Engineer: The target is a YbjN domain-containing protein from Corynebacterium, possibly just one domain of it: MTSNTPTPYEPQRAVAILDENGIRSELRGDNLLVGFTDLVVQFTVASDQLTATGVWRGTLPISASAQLLSACTTFNETQVFPTMSFERQGDTLSVFLRRGTDVTYGLSYNQLGAWLISTLEQCGNAAHWLAQIFPDSVDWDDEPAS

The starting binder is an antibody Fv: VH: EVQLVESGGGLIQPGGSLRLSCVVSGFVFSLIDLSWIRQAPGKGLEWVSVIDTADKAYYADSVKGRFTISRDSSQNTLYLQMNSLRAEDTAVYYCARLGHPTGAWGQGTLVTVSS VL: DIQMTQSPSPLSASVGDRVTITCQASQDISNYLNWYQQKPGKAPKLLIHDATKLQAGVPSRFSGSGSGTDFTFTISSLQPEDIATYYCQQDYTYRRTFGGGTKVEIK

Predicted starting complex, target first:
Amino acid sequence: MTSNTPTPYEPQRAVAILDENGIRSELRGDNLLVGFTDLVVQFTVASDQLTATGVWRGTLPISASAQLLSACTTFNETQVFPTMSFERQGDTLSVFLRRGTDVTYGLSYNQLGAWLISTLEQCGNAAHWLAQIFPDSVDWDDEPAS
Amino acid sequence: EVQLVESGGGLIQPGGSLRLSCVVSGFVFSLIDLSWIRQAPGKGLEWVSVIDTADKAYYADSVKGRFTISRDSSQNTLYLQMNSLRAEDTAVYYCARLGHPTGAWGQGTLVTVSS
Amino acid sequence: DIQMTQSPSPLSASVGDRVTITCQASQDISNYLNWYQQKPGKAPKLLIHDATKLQAGVPSRFSGSGSGTDFTFTISSLQPEDIATYYCQQDYTYRRTFGGGTKVEIK
């Protein structure tokens, strides 16, 4: 398979690229999960769109909603991707990172690789930035590797 | 294509300090965790330290407070600063990406702590 | 830290023998266990991950089983090139501790 030939997206193609780069992943059906200490990124396909959804492990109290809105606005104004948002989850606020790409006509190996890696790097950078501005949200004890 | 290359080992007296380096290629450096593992002559493998993708560091109890793991993503280099060295720190030190998918290890660098 | 207890050590066997090495974790680690092979003067090589899954290119005579706290590594028919020290390593926490190793020798 040549690096320039667009091929239909399949999660196994993404797993192969992540494996070549030493990045741990878990494939659950068609849902691909990539876990980090402070972030989990899920890749899904619906309606010919490949979507990355990152969930930051940190949570904030509801009382911090104005501060978090300001942080998300600042991030989204200065970064092309991912898009940062938050949602109420019971008594806390959770932060999400999202990026999509059209896969109607497939992606070449190089296109898929570049998209996956840049998405994960920028989600990681976003998680680092969140930890700097909300340090009380990331005071976790020992973390499992998996 | 994946390579990890350690350097900085040598002979040092007890109480001394050394800094080990590990140059990593073939990975996206910012997206992997990296470990130091050591092996004393004729002995088994001992995990020493890891730095995760959030730059959080973890240490074996035997080295905590004396060793510091760090990395410089711009140079694809992992470091181990070793202070207050003891004779029992004598070992070959490996850097590694432990476990799946690669299980990649360097060839090691020897640290000898002796009077 | 999670203690990993490995047995036997050492182990002597003849070419063609079935070799079995066990590893016990001090707490439940699910299936997050790796097996490494180390030949003298070389860095360890990952053979098995997630307790049972062979790394690409690893011969099928190597296998792993178990979950929870008790794990087994098996060489179905020992070959001369399998003389090495074998280590289990838990991958349940970032503090990735190793078993003490099992040196496999030919009788």
């Amino acid at each position: 398979m040549t690096s320039n030939t667009p091929t239909p997206y399949e999660p196994q193609r993404a797993v192969a690229i992540l494996d070549e780069n030493g990045i741990r992943s878990e494939l659950r059906g068609d849902n691909l999960l990539v876990g980090f200490t402070d972030l989990v990124v899920q890749f899904t396909v619906a309606s010919d769109q490949l979507t990355a959804t990152g969930v930051w492990r940190g949570t904030l109290p509801i009382s911090a909603s104005a501060q978090l809105l300001s942080a998300c606005t600042t991030f989204n104004e200065t970064q092309v991707f991912p898009t940062m948002s938050f949602e109420r989850q019971g008594d806390t606020l959770s932060v999400f990172l999202r990026r999509g790409t059209d896969v109607t006509y497939g992606l070449s190996y190089n296109q898929l690789g570049a998209w996956l890696i840049s998405t994960l790097e920028q989600c990681g950078n976003a998680a680092h930035w969140l930890a700097q501005i909300f340090p009380d949200s990331v005071d976790w004890d020992d973390e499992p590797a998996s | 294509e994946v390579q990890l290359v350690e350097s900085g080992g040598g002979l040092i007296q007890p109480g001394g300090s050394l800094r080990l380096s590990c140059v990593v290629s073939g990975f996206v450096f910012s997206l992997i965790d990296l470990s130091w593992i050591r092996q004393a002559p004729g002995k088994g493998l001992e995990w020493v330290s890891v730095i995760d993708t959030a730059d959080k560091a973890y240490y074996a109890d035997s080295v905590k407070g004396r060793f510091t793991i760090s990395r410089d993503s711009s140079q694809n280099t992992l470091y181990l600063q070793m202070n207050s060295l003891r004779a029992e720190d004598t070992a070959v030190y490996y850097c590694a990406r432990l476990g799946h998918p690669t299980g990649a290890w360097g060839q090691g660098t020897l640290v000898t702590v002796s009077s | 830290d999670i203690q990993m207890t490995q047995s036997p050590s050492p182990l002597s066997a003849s070419v063609g023998d079935r070799v079995t090495i066990t590893c016990q974790a001090s707490q439940d680690i699910s299936n997050y266990l790796n097996w490494y092979q180390q030949k003298p003067g070389k860095a360890p090589k990952l053979l098995i991950h997630d307790a049972t899954k062979l790394q690409a290119g690893v011969p099928s005579r190597f296998s792993g089983s178990g979950s929870g706290t008790d794990f087994t590594f098996t060489i179905s028919s020992l070959q001369p090139e399998d003389i090495a020290t074998y280590y289990c390593q838990q991958d349940y926490t970032y503090r990735r501790t190793f078993g003490g190793g099992t040196k496999v020798e030919i009788k």

Where does it sit?

Analyst: It covers target residues Asp19 to Arg24, Phe36 to Asp38, a helix around Leu120, and the acidic tail from Trp140 to Ser146. HC and LC mark the binder's heavy and light chains, each numbered sequentially. All structures and binding outcomes here are computed, not measured.

Engineer: What does HC Asp33Asn do in the first trial?

Analyst: It is computed to be strongly unfavorable. HC Asp33, in CDR-H1, forms a salt bridge with target Arg24, and the variant has no reliable pose. Asparagine is similar in size but neutral, so the charge probably matters.

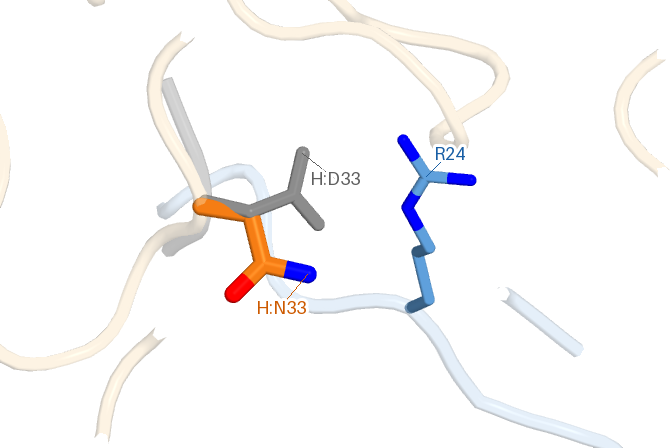
HC Asp33Asn is overlaid on the earlier pose beside target Arg24, with the old side chain gray, the new one orange and the target blue. Each close-up shows one of several predicted models, with close polar atoms joined by dashes; the text follows the consensus of the predictions, so the two can differ.

Engineer: And HC Arg97Leu, in CDR-H3?

Analyst: That is expected to reduce affinity greatly. HC Arg97 lies against the like-charged target Arg24, but also hydrogen-bonds to the backbone of target Gly22. The leucine variant cannot be placed with confidence, suggesting that this bond outweighs any repulsion.

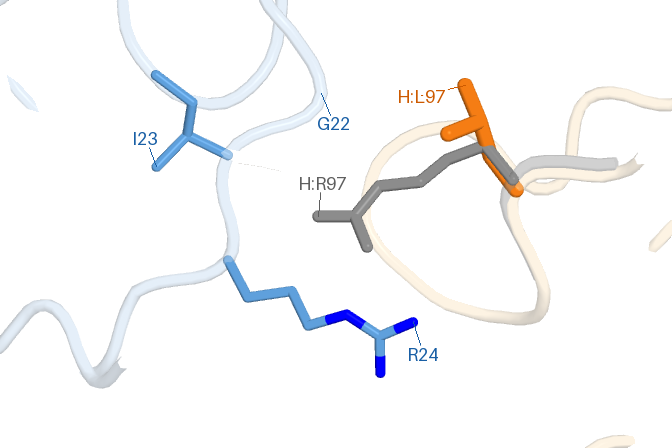
HC Arg97Leu is overlaid on the earlier pose near target Gly22, Ile23 and Arg24.

Engineer: What about HC Gly26Asp/Tyr58Ser?

Analyst: The pair is computed to be highly unfavorable. HC Gly26 in CDR-H1 only grazes target Glu20 and Asn21, as HC Tyr58 in CDR-H2 does target Asp142 and Glu143. No dependable pose emerges, and such faint contacts do not explain why.

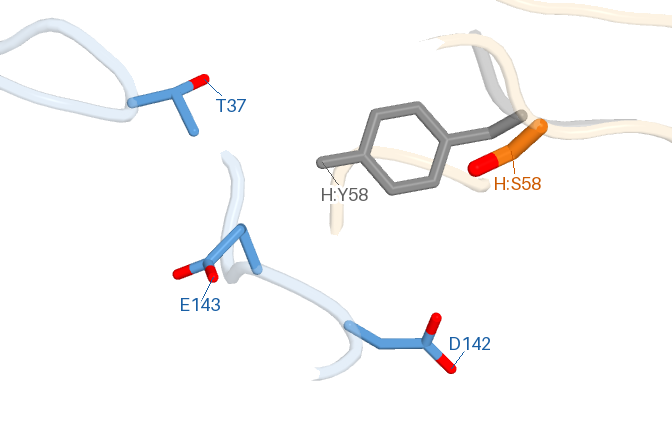
HC Tyr58Ser is overlaid on the earlier pose near target Thr37, Asp142 and Glu143.

Engineer: How does HC Ala54Gly/LC Tyr94Arg fare?

Analyst: It is expected to reduce affinity sharply, and its placement is uncertain. HC Ala54 in CDR-H2 rests on target Asp38. LC Tyr94 in CDR-L3 hydrogen-bonds to target Thr37 and lies along Glu143, Pro144 and Ala145. Either mutation could cost packing.

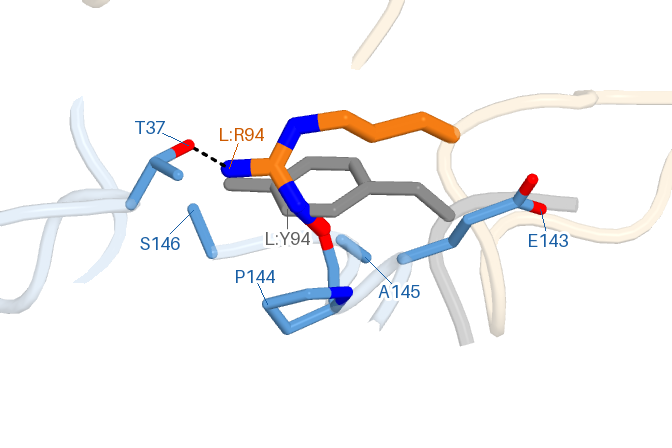
LC Tyr94Arg appears with target Thr37 and Glu143 through Ser146.

Engineer: And LC Tyr94Lys alone?

Analyst: This too is computed to be strongly unfavorable, with no trustworthy pose. Although the target's tail is acidic, a flexible cation apparently cannot replace tyrosine's ring and hydrogen bond.

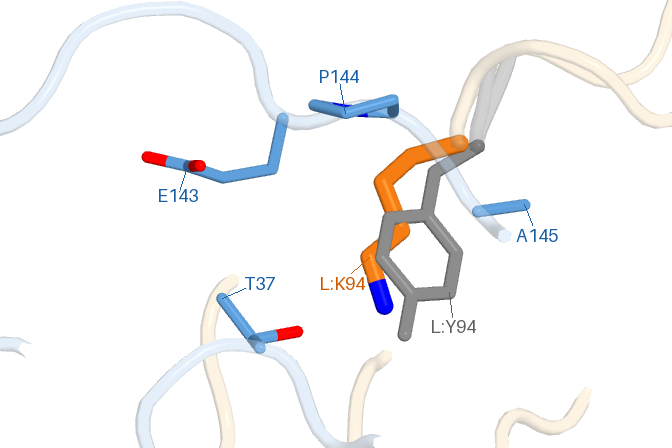
LC Tyr94Lys is overlaid on the earlier pose near target Thr37 and Glu143 through Ala145.

Engineer: What happens with HC Pro101Phe?

Analyst: The mutation is expected to reduce affinity greatly. This CDR-H3 proline nestles against target Asp19, Gly22, Ile23 and Arg24. The variant finds no convincing pose, perhaps because phenylalanine is too bulky or the loop needs proline's rigidity.

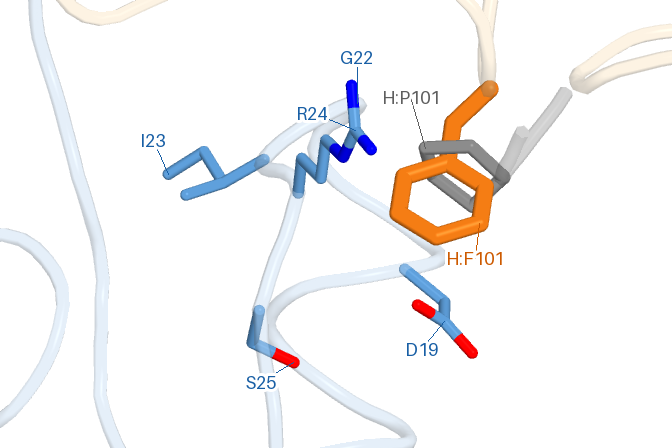
HC Pro101Phe appears with target Asp19 and Gly22 through Ser25.

Engineer: And HC Tyr58Arg?

Analyst: It is computed to be favorable and becomes the best design so far. Where tyrosine only brushes target Asp142 and Glu143, arginine forms a salt bridge with Glu143. A long, positive side chain seems well matched to this acidic stretch.

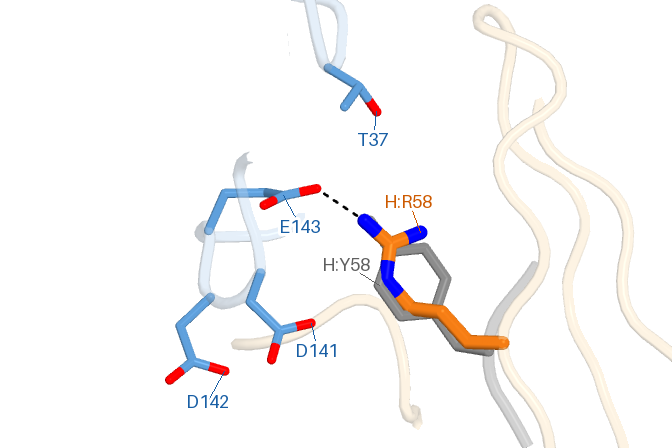
HC Tyr58Arg appears with target Thr37 and Asp141 through Glu143.

Engineer: What does adding HC Lys56Tyr do?

Analyst: It is expected to enhance affinity and is carried forward too. The CDR-H2 lysine hydrogen-bonds to the backbone of target Trp140, whereas tyrosine lies against target Thr37 and Glu143. HC Ile32 also gains contact with target Gly22. The added packing plausibly outweighs the lost bond.

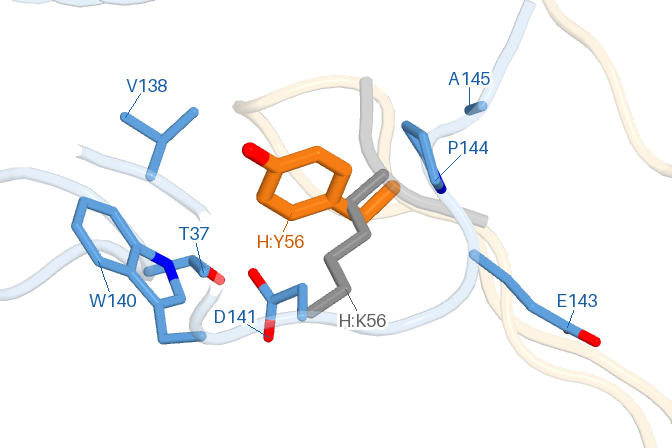
HC Lys56Tyr appears with target residues including Thr37, Trp140 and Glu143.

Engineer: On that background, how about HC Ile51Thr/Pro101Thr?

Analyst: This trial is computed to be unfavorable, so neither mutation stays. HC position 51, in CDR-H2, has no lasting target contact either way. HC Thr101 touches target Asp19 and hydrogen-bonds to its backbone, but lacks proline's wider contacts, and HC Phe27 leaves target Asn21 and Gly22. Lost packing may be responsible, though an effect of HC Ile51Thr cannot be excluded.

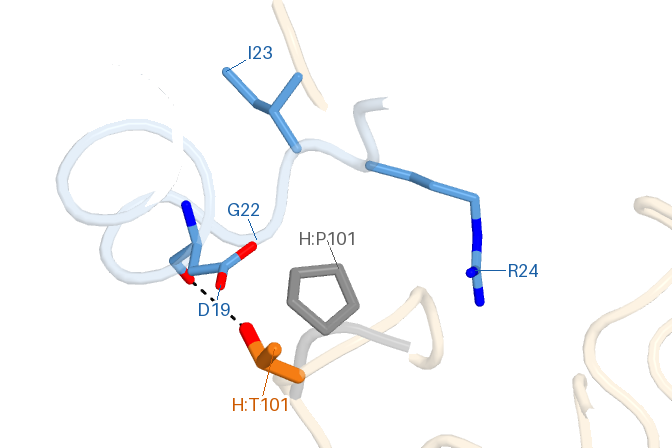
HC Pro101Thr appears with target Asp19, Gly22, Ile23 and Arg24.

Engineer: And HC His100Arg/Thr102Lys, in CDR-H3?

Analyst: Together they are expected to enhance affinity, and both join the best design so far. The old residues hardly reach the target. Now HC Arg100 lies against target Arg24 despite their like charges, while HC Lys102 contacts target Glu20 and hydrogen-bonds to its backbone. LC Tyr32 also meets target Arg24, although CDR-H1 loses some contact with target Asn21 and Gly22. Neither mutation can be credited alone.

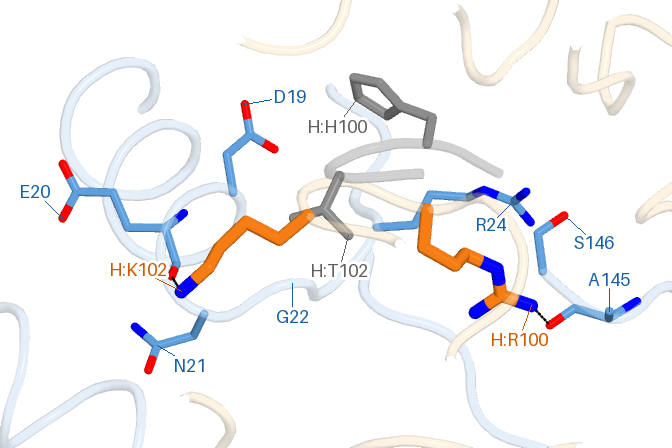
HC His100Arg/Thr102Lys appears with target residues including Asp19, Glu20, Gly22 and Arg24.

Engineer: What of LC Asp91Asn, in CDR-L3?

Analyst: It is computed to be highly unfavorable. The salt bridge to target Arg24 disappears, and asparagine makes no stable contact instead. HC Pro101 also loses its packing against target Ile23, as does HC Lys102 against target Glu20. Again, Arg24 seems to need a charged partner.

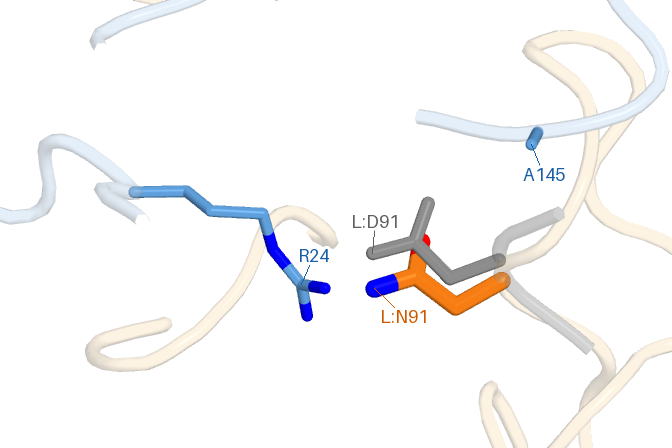
LC Asp91Asn appears with target Arg24 and Ala145.

Engineer: How does HC Lys102Leu/LC Tyr94Lys compare?

Analyst: It is expected to reduce affinity. HC Leu102 rests on target Gly22, giving up the bond to Glu20, and LC Lys94 only skims target Thr37 and Glu143. LC Tyr92 loses its hold on the target's tail, and HC Ser30 its hydrogen bond to target Glu121. Renewed contacts with target Asn21 and a salt bridge from HC Arg58 to target Glu143 apparently do not compensate.

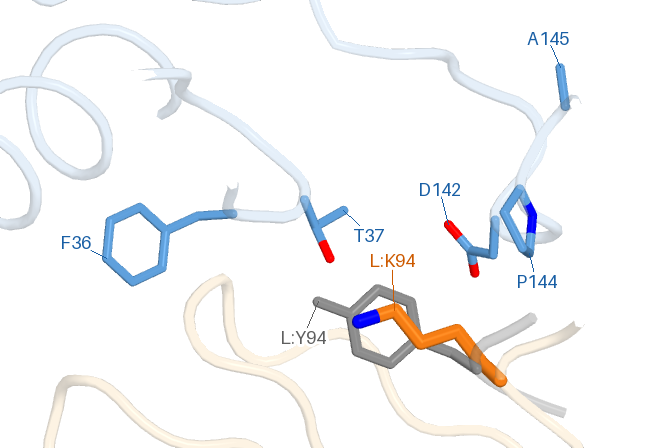
LC Tyr94Lys appears with target Phe36, Thr37, Asp142, Pro144 and Ala145.

Engineer: And HC Thr53Glu, in CDR-H2?

Analyst: That is computed to be strongly unfavorable. Threonine sits against target Phe36. With glutamate the pose shifts, and the new side chain meets target Val40 and forms a salt bridge with target Arg57. HC Asp52 loses packing against target Thr37, and HC Pro101 against target Ile23 and Arg24. The new bridge seems to come at the expense of the wider fit.

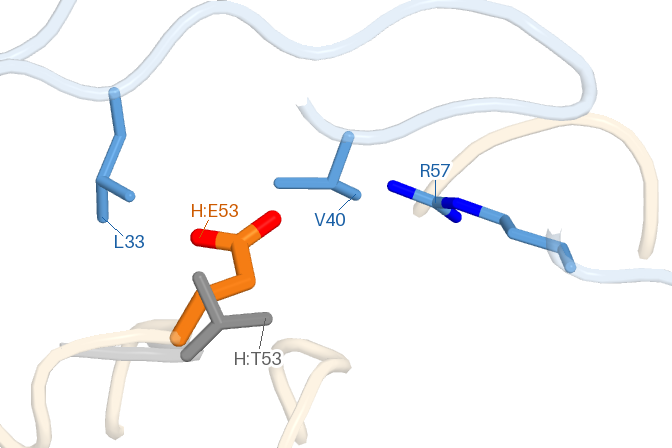
HC Thr53Glu appears with target Leu33, Val40 and Arg57, with the old binder overlaid on the new pose.

Engineer: What about HC Pro101Leu/LC Arg96Met?

Analyst: The combination is expected to reduce affinity sharply. Of proline's target contacts, leucine keeps only Asp19. LC position 96, in CDR-L3, has no persistent contact before or after. HC Thr53 gains a hydrogen bond from its backbone to target His128, but HC Lys102 loses its bond to target Glu20, and LC Tyr92 and Tyr94 lose some packing. Removing proline is a plausible cause, though this trial does not isolate it.

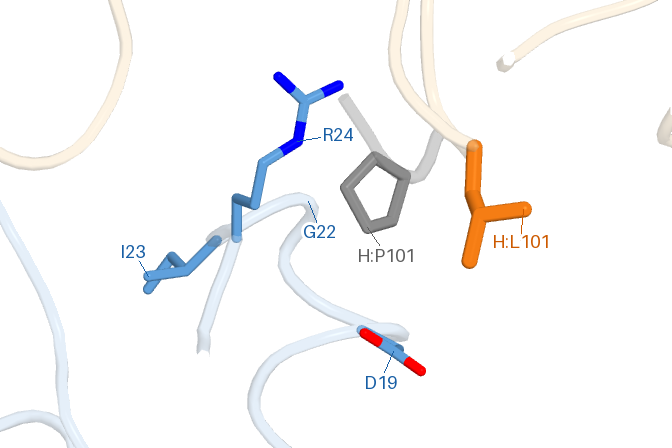
HC Pro101Leu appears with target Asp19, Gly22, Ile23 and Arg24.

Engineer: And HC Ile32Val/LC Asp91Phe?

Analyst: This pair is computed to be highly unfavorable and yields no reliable pose. HC Ile32 in CDR-H1 only grazes target Gly22, whereas LC Asp91 pairs with target Arg24. Given the LC Asp91Asn result, losing that salt bridge is the likelier cause.

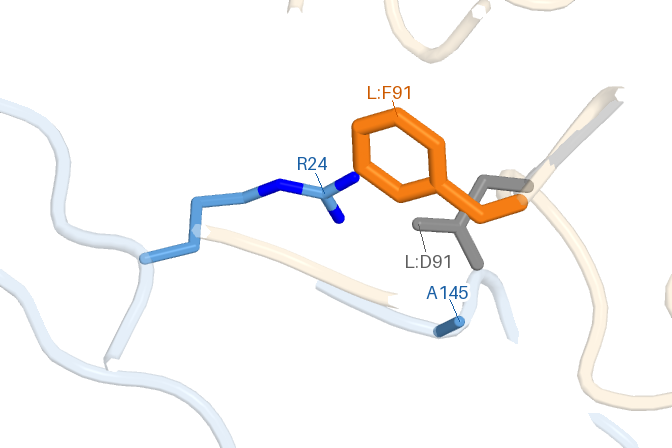
LC Asp91Phe is overlaid on the earlier pose near target Arg24 and Ala145.

Engineer: Which design is best overall?

Analyst: The one carrying HC Lys56Tyr/Tyr58Arg/His100Arg/Thr102Lys. These mutations are expected to enhance affinity greatly over the start, and the interface is predicted with confidence. Its sequence is: VH: EVQLVESGGGLIQPGGSLRLSCVVSGFVFSLIDLSWIRQAPGKGLEWVSVIDTADYARYADSVKGRFTISRDSSQNTLYLQMNSLRAEDTAVYYCARLGRPKGAWGQGTLVTVSS VL: DIQMTQSPSPLSASVGDRVTITCQASQDISNYLNWYQQKPGKAPKLLIHDATKLQAGVPSRFSGSGSGTDFTFTISSLQPEDIATYYCQQDYTYRRTFGGGTKVEIK

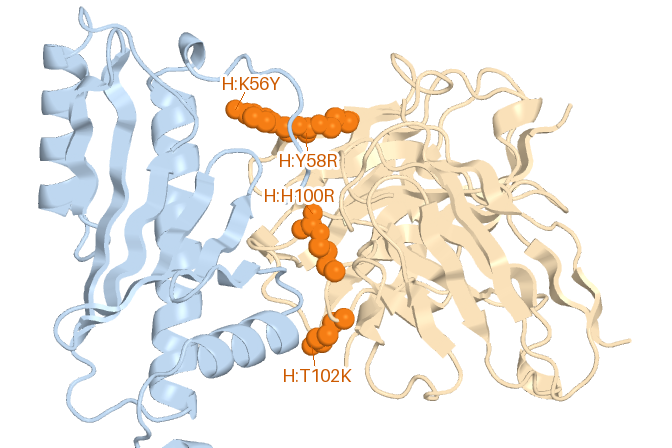
The whole final complex shows the target in pale blue and the binder in pale orange, with the mutated side chains as orange spheres.

Engineer: So what does this target want from a binder?

Analyst: The predictions favor acidic partners for target Arg24. LC Asp91 and Asp50 supply them in the final complex, and HC Asp33 does at the start. They also favor proline at HC 101 against the target's Gly22 loop, a small neutral residue like threonine at HC 53 against target Phe36, and tyrosine at LC 94 between target Thr37 and the tail. HC Leu31 covers a hydrophobic patch including target Ile23, Phe36 and Leu120, though no trial tests it.

The predicted gains come mostly where contact starts out light. Arginine at HC 58 and tyrosine at HC 56 engage the tail, ending up against target Asp142 and Trp140 respectively, while the long, basic pair at HC 100 and 102 reaches target Arg24 and Glu20. The predictions argue against neutralizing HC Asp33 or LC Asp91, putting leucine at HC 97, replacing HC Pro101, or introducing an acid at HC 53 or a cation at LC 94.